Client: The target is the choline kinase N-terminal domain-containing protein from fabids, and the binder is a 63-residue minibinder.
Target sequence: MSRDYEYASYNPVAYDLANHFCEMVANYHSETPHVLDYSNYPGLEERQRFVRIYLSSAGYQPSDADVDELVDKSEKYTLANHLFWGLWGIISGYVNKIDFDYVEYARQRFQQYWLRKPALLGDKAKMAL
Starting binder sequence: MDEKMSEKSFKILLKKFESYFLTKDQSEAYSKILKRLAKINPKEAKSFLKELVNLFSSLKDSQ
Nothing discussed here has been made or tested; the structures and the binding effects alike are predictions. The first variant is Q26K + E51D + L59H, with one swap in the binder's helix 2 and two in helix 3. How does it fare?

Consultant: It far underperforms the starting design in silico, so the start remains the best design so far. There, the binder's Gln26 hydrogen-bonds to the target's Asp16 and the backbone of Pro12, Glu51 pairs with Lys117 and Tyr113, and Leu59 packs against Lys76 and Tyr77. The variant has no reliable modelled pose, so its new contacts can't be read. One possible factor is that histidine is more polar than leucine, but the three swaps can't be separated.

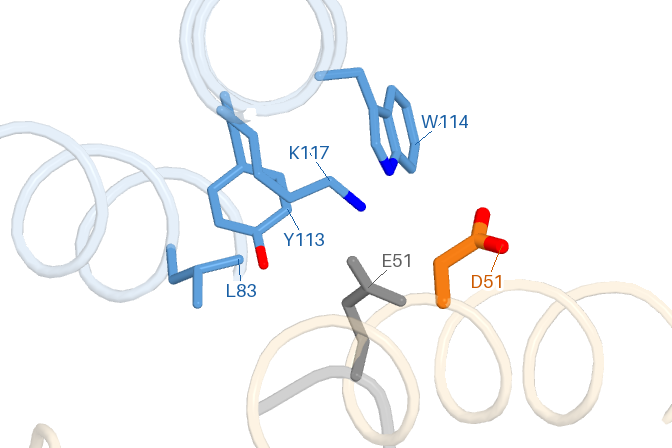
Close-up of E51D, with the old side chain in gray, the new one in orange and the target's Leu83, Tyr113, Trp114 and Lys117 in blue. Each close-up shows one of several predicted models, with close polar atoms joined by dashes; the text goes by what most predictions agree on, which may be fewer bonds.

Client: Next is K43E, a charge reversal on the binder's helix 3. Does it matter?

Consultant: Hardly: it performs about level with the best design so far in silico, and the start is kept. Neither Lys43 nor Glu43 holds a steady contact with the target. That probably explains the flat result, since a charge facing no partner has little to act on.

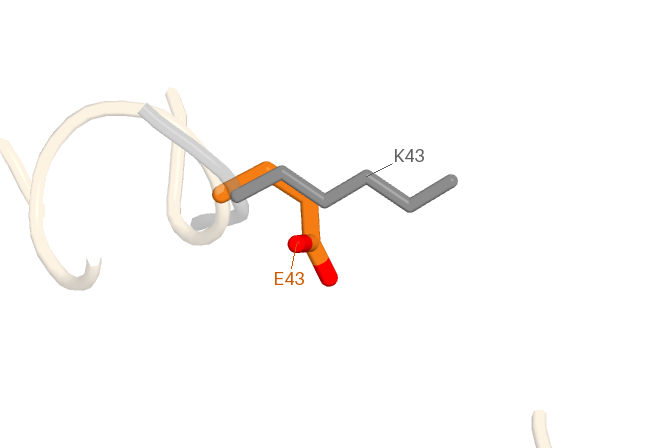
Close-up of K43E, with no target residue near enough to be drawn.

Client: What about A29V + R36E, both on the binder's helix 2?

Consultant: This variant falls far short of the best design so far in silico and is dropped. Before the swaps, Ala29 sits against the target's Phe84 and Arg36 against Ile91. Afterwards the model settles on no trustworthy pose. Glutamate's charge may suit greasy Ile91 poorly, and valine is bulkier than alanine, but the pair doesn't show which swap does the harm.

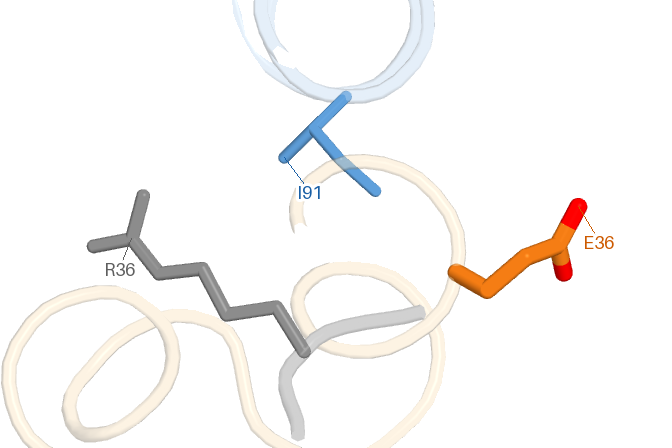
Close-up of R36E, laid onto the earlier design's pose, with the target's Ile91.

Client: Then I33L + S62M, one swap in the middle of helix 2 and the other near the end of helix 3?

Consultant: It outperforms the start in silico and becomes the best design so far. Leu33 keeps all of Ile33's neighbours on the target: Phe84, Leu87, Trp88 and Ile91. Ser62 had no steady contact, whereas Met62 reaches the target's Lys76 and Leu121. The binder's Phe56 loses its contact with Tyr77. Added greasy surface at position 62 may help, though the swaps came together and neither earns the credit alone.

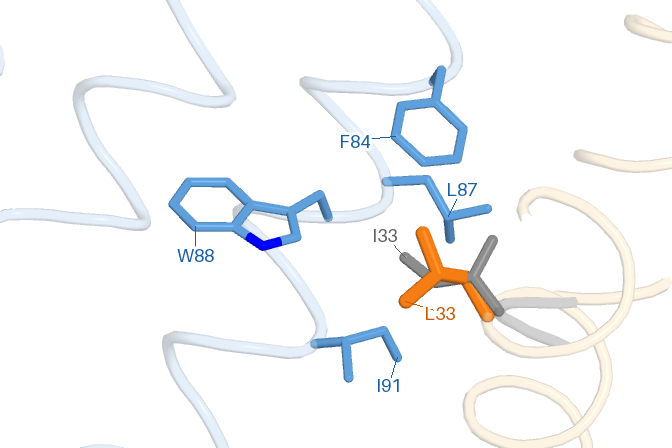
Close-up of I33L, with the target's Phe84, Leu87, Trp88 and Ile91.

Client: On that design, how does L22P + R36I + L37Q do, with one swap in the loop before helix 2 and two within the helix?

Consultant: It outperforms its predecessor in silico and is carried forward as the best design so far. Leu22 touched the target's Asn11 and Pro12; Pro22 touches Ala8 and Tyr10 instead. Ile36 still meets Ile91, now as one greasy side chain against another, which may be a better match than arginine. Gln37 keeps Leu37's contacts with Leu87 and Ile91. Near the binder's end, Lys60 now packs against Ser9, and Gln63 hydrogen-bonds to that residue's backbone. Gln26 loses Tyr15. The gain belongs to the set, not to any one swap.

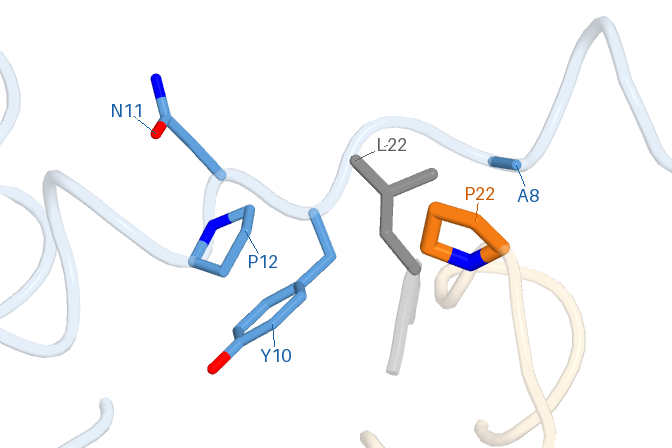
Close-up of L22P, with the target's Ala8, Tyr10, Asn11 and Pro12.

Client: And A29F + E51R + L59K, which puts a large ring on helix 2 and two positive charges on helix 3?

Consultant: It far underperforms the best design so far in silico, and that design stays. Ala29 had been against the target's Phe84, Glu51 in a salt bridge with Lys117, and Leu59 against Lys76 and Tyr77. No dependable pose emerges for the variant. Arginine and lysine would bring positive charge towards target lysines, a likely source of repulsion, but phenylalanine's bulk could also contribute.

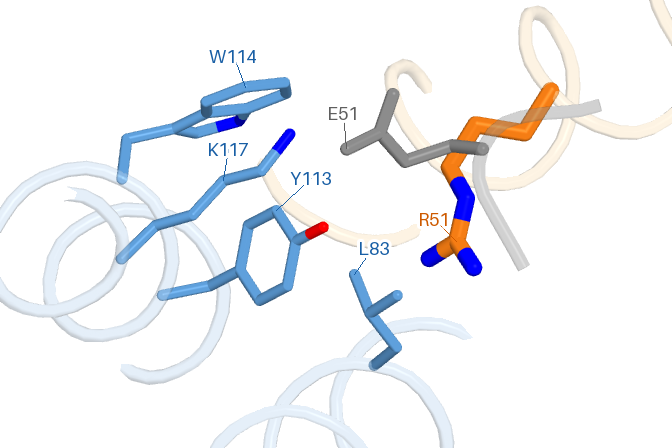
Close-up of E51R, laid onto the earlier design's pose, with the target's Leu83, Tyr113, Trp114 and Lys117.

Client: Q26I stands alone, early in helix 2. What does isoleucine do there?

Consultant: It leaves the variant far behind the best design so far in silico, so glutamine stays. In the current design Gln26 packs against the target's Tyr10; Ile26 makes no steady contact at all. Nearby, the binder also loses Tyr20's backbone-to-backbone hydrogen bond with Tyr10, Pro22's contact with Ala8 and Tyr30's with Tyr15. Isoleucine's inability to hydrogen-bond through its side chain may make it a poor substitute here.

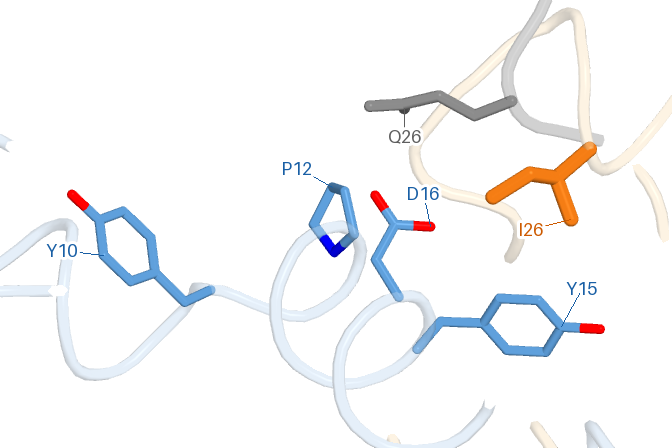
Close-up of Q26I, with the target's Tyr10, Pro12, Tyr15 and Asp16.

Client: Try Q37N + F48L, which shortens a polar side chain on helix 2 and replaces a ring on helix 3.

Consultant: The variant is roughly on a par with the best design so far in silico and isn't adopted. Asn37 keeps Gln37's contacts with the target's Leu87 and Ile91. Leu48 retains Leu83 and Leu87 but gives up Phe110. Both swaps preserve the general character of the side chain, greasy or polar, which may be why so little changes.

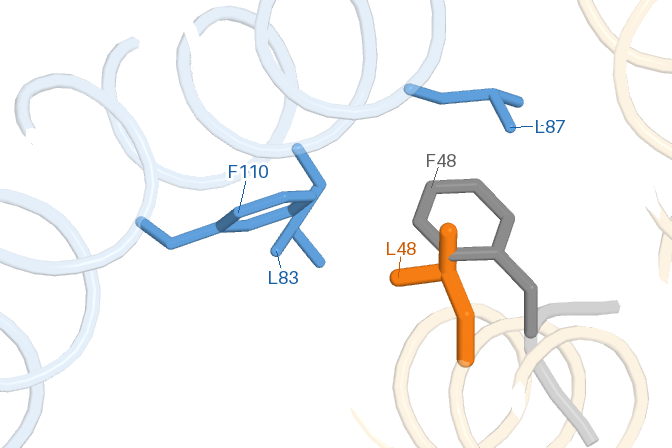
Close-up of F48L, with the target's Leu83, Leu87 and Phe110.

Client: L33M + I40Y changes two greasy positions on helix 2. Any effect?

Consultant: Almost none: it performs much like the best design so far in silico, which remains in place. Met33 touches the same four target residues as Leu33. Tyr40 keeps Ile40's contact with Tyr94 and adds Val95, while the binder's Tyr30 loses Tyr15. Methionine is greasy like leucine, which probably helps it fit in.

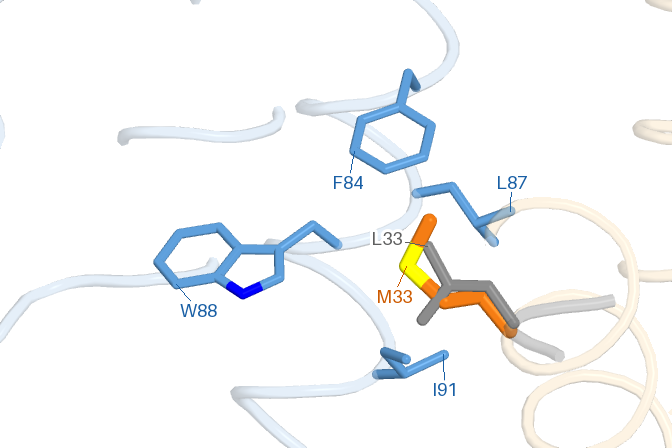
Close-up of L33M, with the target's Phe84, Leu87, Trp88 and Ile91.

Client: Now Y20H + F21Y + K60E, with two swaps where helix 1 runs into the loop and one late in helix 3.

Consultant: It far underperforms the best design so far in silico and is set aside. Tyr20's backbone hydrogen bond with the target's Tyr10 disappears, Tyr21 makes only a glancing contact with Tyr15 in place of Phe21's packing on Tyr10, and Glu60 loses Ser9. Pro22 and Gln26 shift to other target residues, Asn11 and Tyr15. The added polarity at position 21 may weaken the greasy packing, but the three effects can't be told apart.

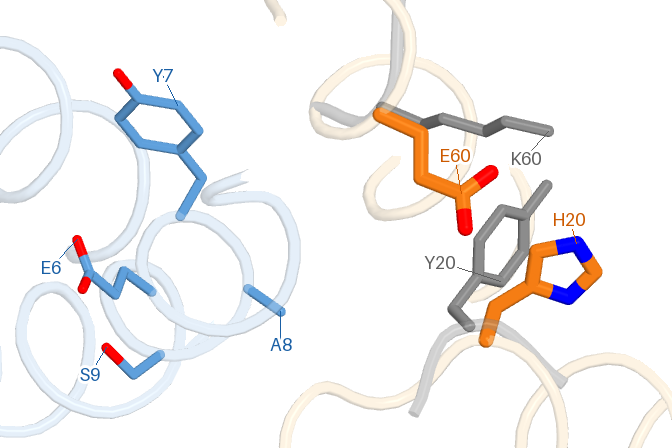
Close-up of Y20H and K60E, with the target's Glu6, Tyr7, Ala8 and Ser9.

Client: The same corner again, with greasier side chains: Y20F + F21L?

Consultant: This one also underperforms in silico, plainly, and the best design so far stands. Phe20 lacks the backbone hydrogen bond to the target's Tyr10, and Leu21 has no steady contact. Pro22 and Gln26 let go of Tyr10 too, although Pro22 picks up Pro12 and Gln63 bonds to Asn11. Leucine has no aromatic ring to set against Tyr10, which may be part of the cost.

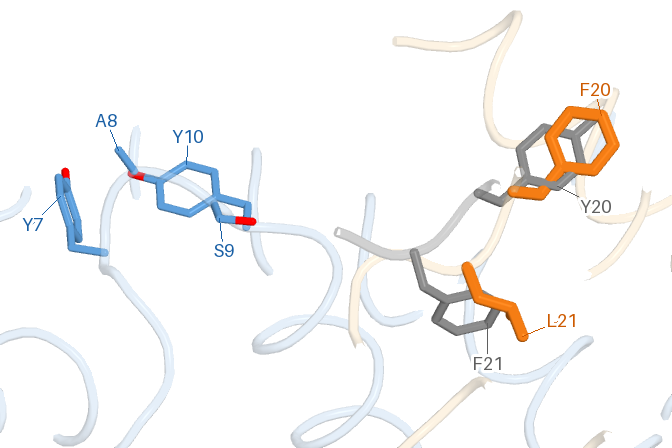
Close-up of Y20F and F21L, with the target's Tyr7, Ala8, Ser9 and Tyr10.

Client: What of E51I + K60Y, both on helix 3?

Consultant: In silico it far underperforms the best design so far, which is retained. Ile51 touches the target's Leu83 and Tyr113, but Glu51's salt bridge with Lys117 and hydrogen bond to Tyr113 are gone. Tyr60 still packs on Ser9, while Ser58 and Gln63 lose contacts with Leu121 and Ser9. Losing the negative charge opposite Lys117 is the likelier problem, though position 60 changed as well.

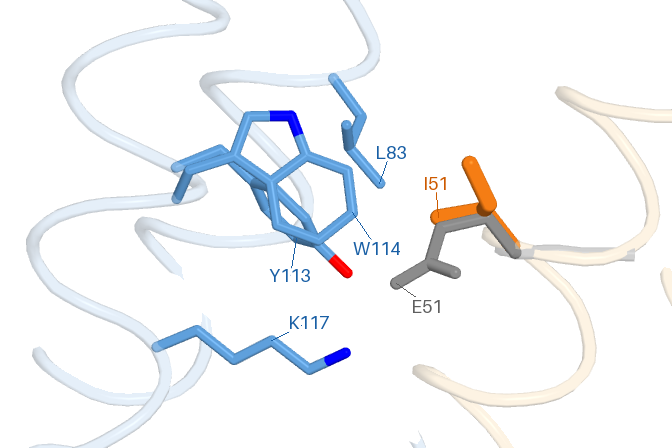
Close-up of E51I, with the target's Leu83, Tyr113, Trp114 and Lys117.

Client: And Y20F + Y30K + I40Y, which spans the end of helix 1 and two positions on helix 2?

Consultant: It lands far below the best design so far in silico, so nothing is carried over. Tyr30 had hydrogen-bonded to the target's Tyr15 and the backbone of Ala80 while packing on Phe84. The variant gives no pose worth reading. Lysine's charge may sit badly beside Phe84, but the other swaps leave that unproven.

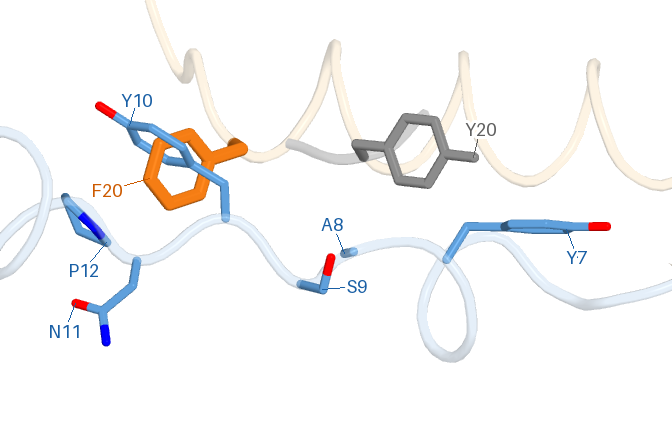
Close-up of Y20F, laid onto the earlier design's pose, with the target's Tyr7 to Pro12.

Client: Y30W changes that helix 2 position by itself. What happens?

Consultant: It outperforms its parent in silico and becomes the best design so far. Tyr30's hydrogen bonds to the target's Tyr15 and Ala80 are lost, as is its packing on Tyr15. In exchange, Trp30 packs on Ala80, Leu83 and Phe84. A larger aromatic surface against greasy neighbours appears to outweigh the lost bonds.

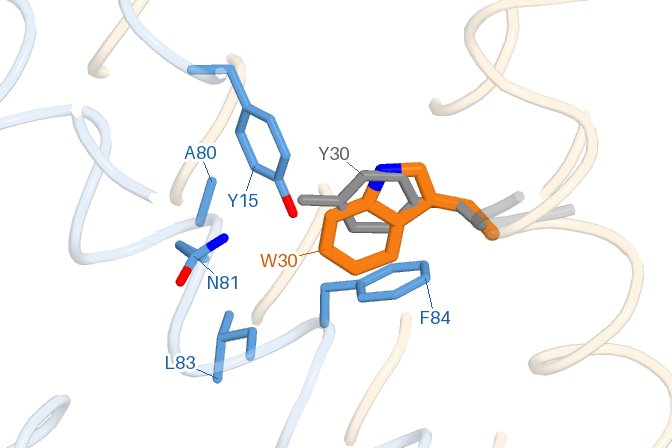
Close-up of Y30W, with the target's Tyr15, Ala80, Asn81, Leu83 and Phe84.

Client: Would L34Y, also on helix 2, work in the same way?

Consultant: No, it far underperforms the best design so far in silico, and leucine is kept. Leu34 packs firmly on the target's Leu87, whereas Tyr34 scarcely meets it. Tyrosine is bulkier and more polar than leucine, so it may simply not suit this spot.

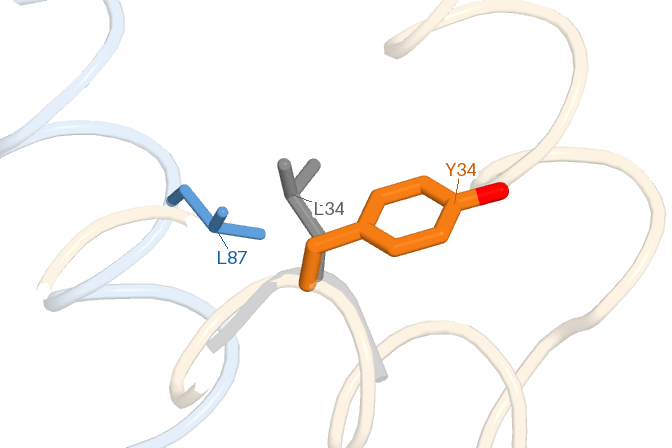
Close-up of L34Y, with the target's Leu87.

Client: Consider F21M + I40L + S58I: one swap in the loop, one on helix 2 and one on helix 3.

Consultant: The set underperforms the best design so far in silico and is not taken up. Met21 loses Phe21's contact with the target's Tyr10, and Tyr20's backbone bond there goes too. Leu40 still packs on Tyr94, and Ile58 even adds Lys124 to Leu121. The missing ring at position 21 may outweigh that gain, but the swaps are not isolated.

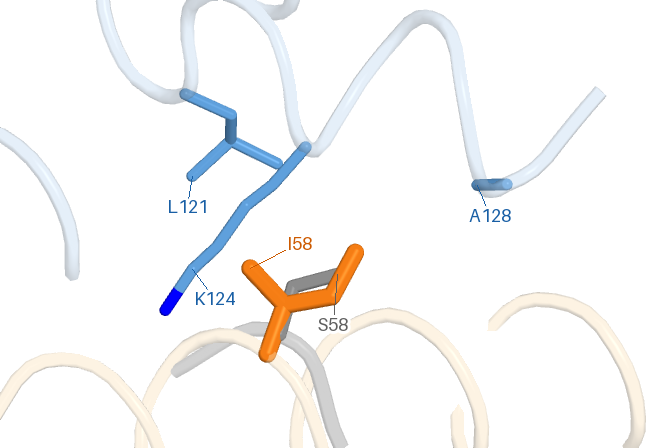
Close-up of S58I, with the target's Leu121, Lys124 and Ala128.

Client: And I36A, a single trim on helix 2?

Consultant: It far underperforms in silico, leaving the Y30W variant as the best design so far. Ile36 packs on the target's Ile91; Ala36 reaches nothing steadily, and the binder's Leu55 loses Tyr113. Alanine is probably too small to fill the space.

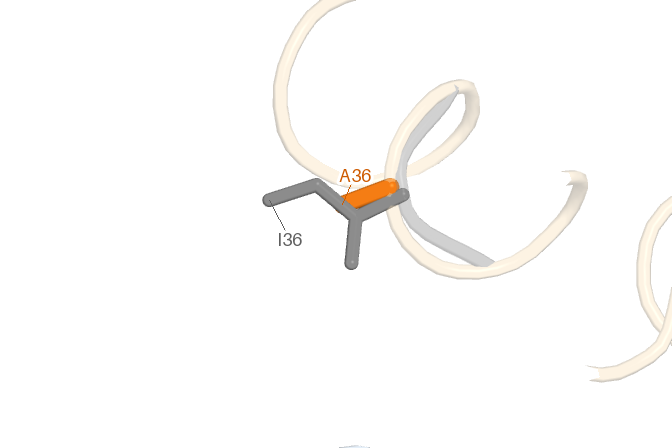
Close-up of I36A, with the old binder laid onto the new pose and no target residue near enough to be drawn.

Client: Which design finishes as the overall best, and what does this target want from a binder?

Consultant: The Y30W variant does, and it far outperforms the start in silico. It carries I33L, S62M, L22P, R36I, L37Q and Y30W.
Final binder sequence: MDEKMSEKSFKILLKKFESYFPTKDQSEAWSKLLKIQAKINPKEAKSFLKELVNLFSSLKDMQ

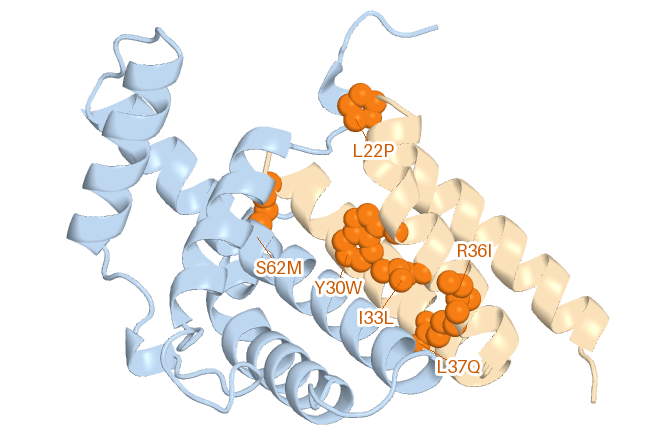
The whole final complex, with the target in pale blue, the binder in pale orange and the side chains that differ from the start as orange spheres.

Consultant: The predictions favor a greasy helix 2 against the target's Ala80, Leu83, Phe84, Leu87, Trp88 and Ile91. Tryptophan suits position 30, leucine position 34 and isoleucine position 36; the single swaps to Tyr34 and Ala36 both cost dearly. Position 33 seems to accept various greasy side chains, and position 37 tolerates a polar one. Gln26 is worth keeping, since isoleucine alone fails there. On helix 3, the predictions favor glutamate at position 51, facing Lys117 and Tyr113: aspartate, arginine and isoleucine all appear in failing sets, though never alone. With similar doubt, they favor keeping Ala29, Leu59 and the Tyr20-Phe21 corner by the target's Tyr10, and having methionine at position 62. Avoid trimming or adding polarity where the helices meet greasy target residues, and expect little from changes at position 43, which touches nothing.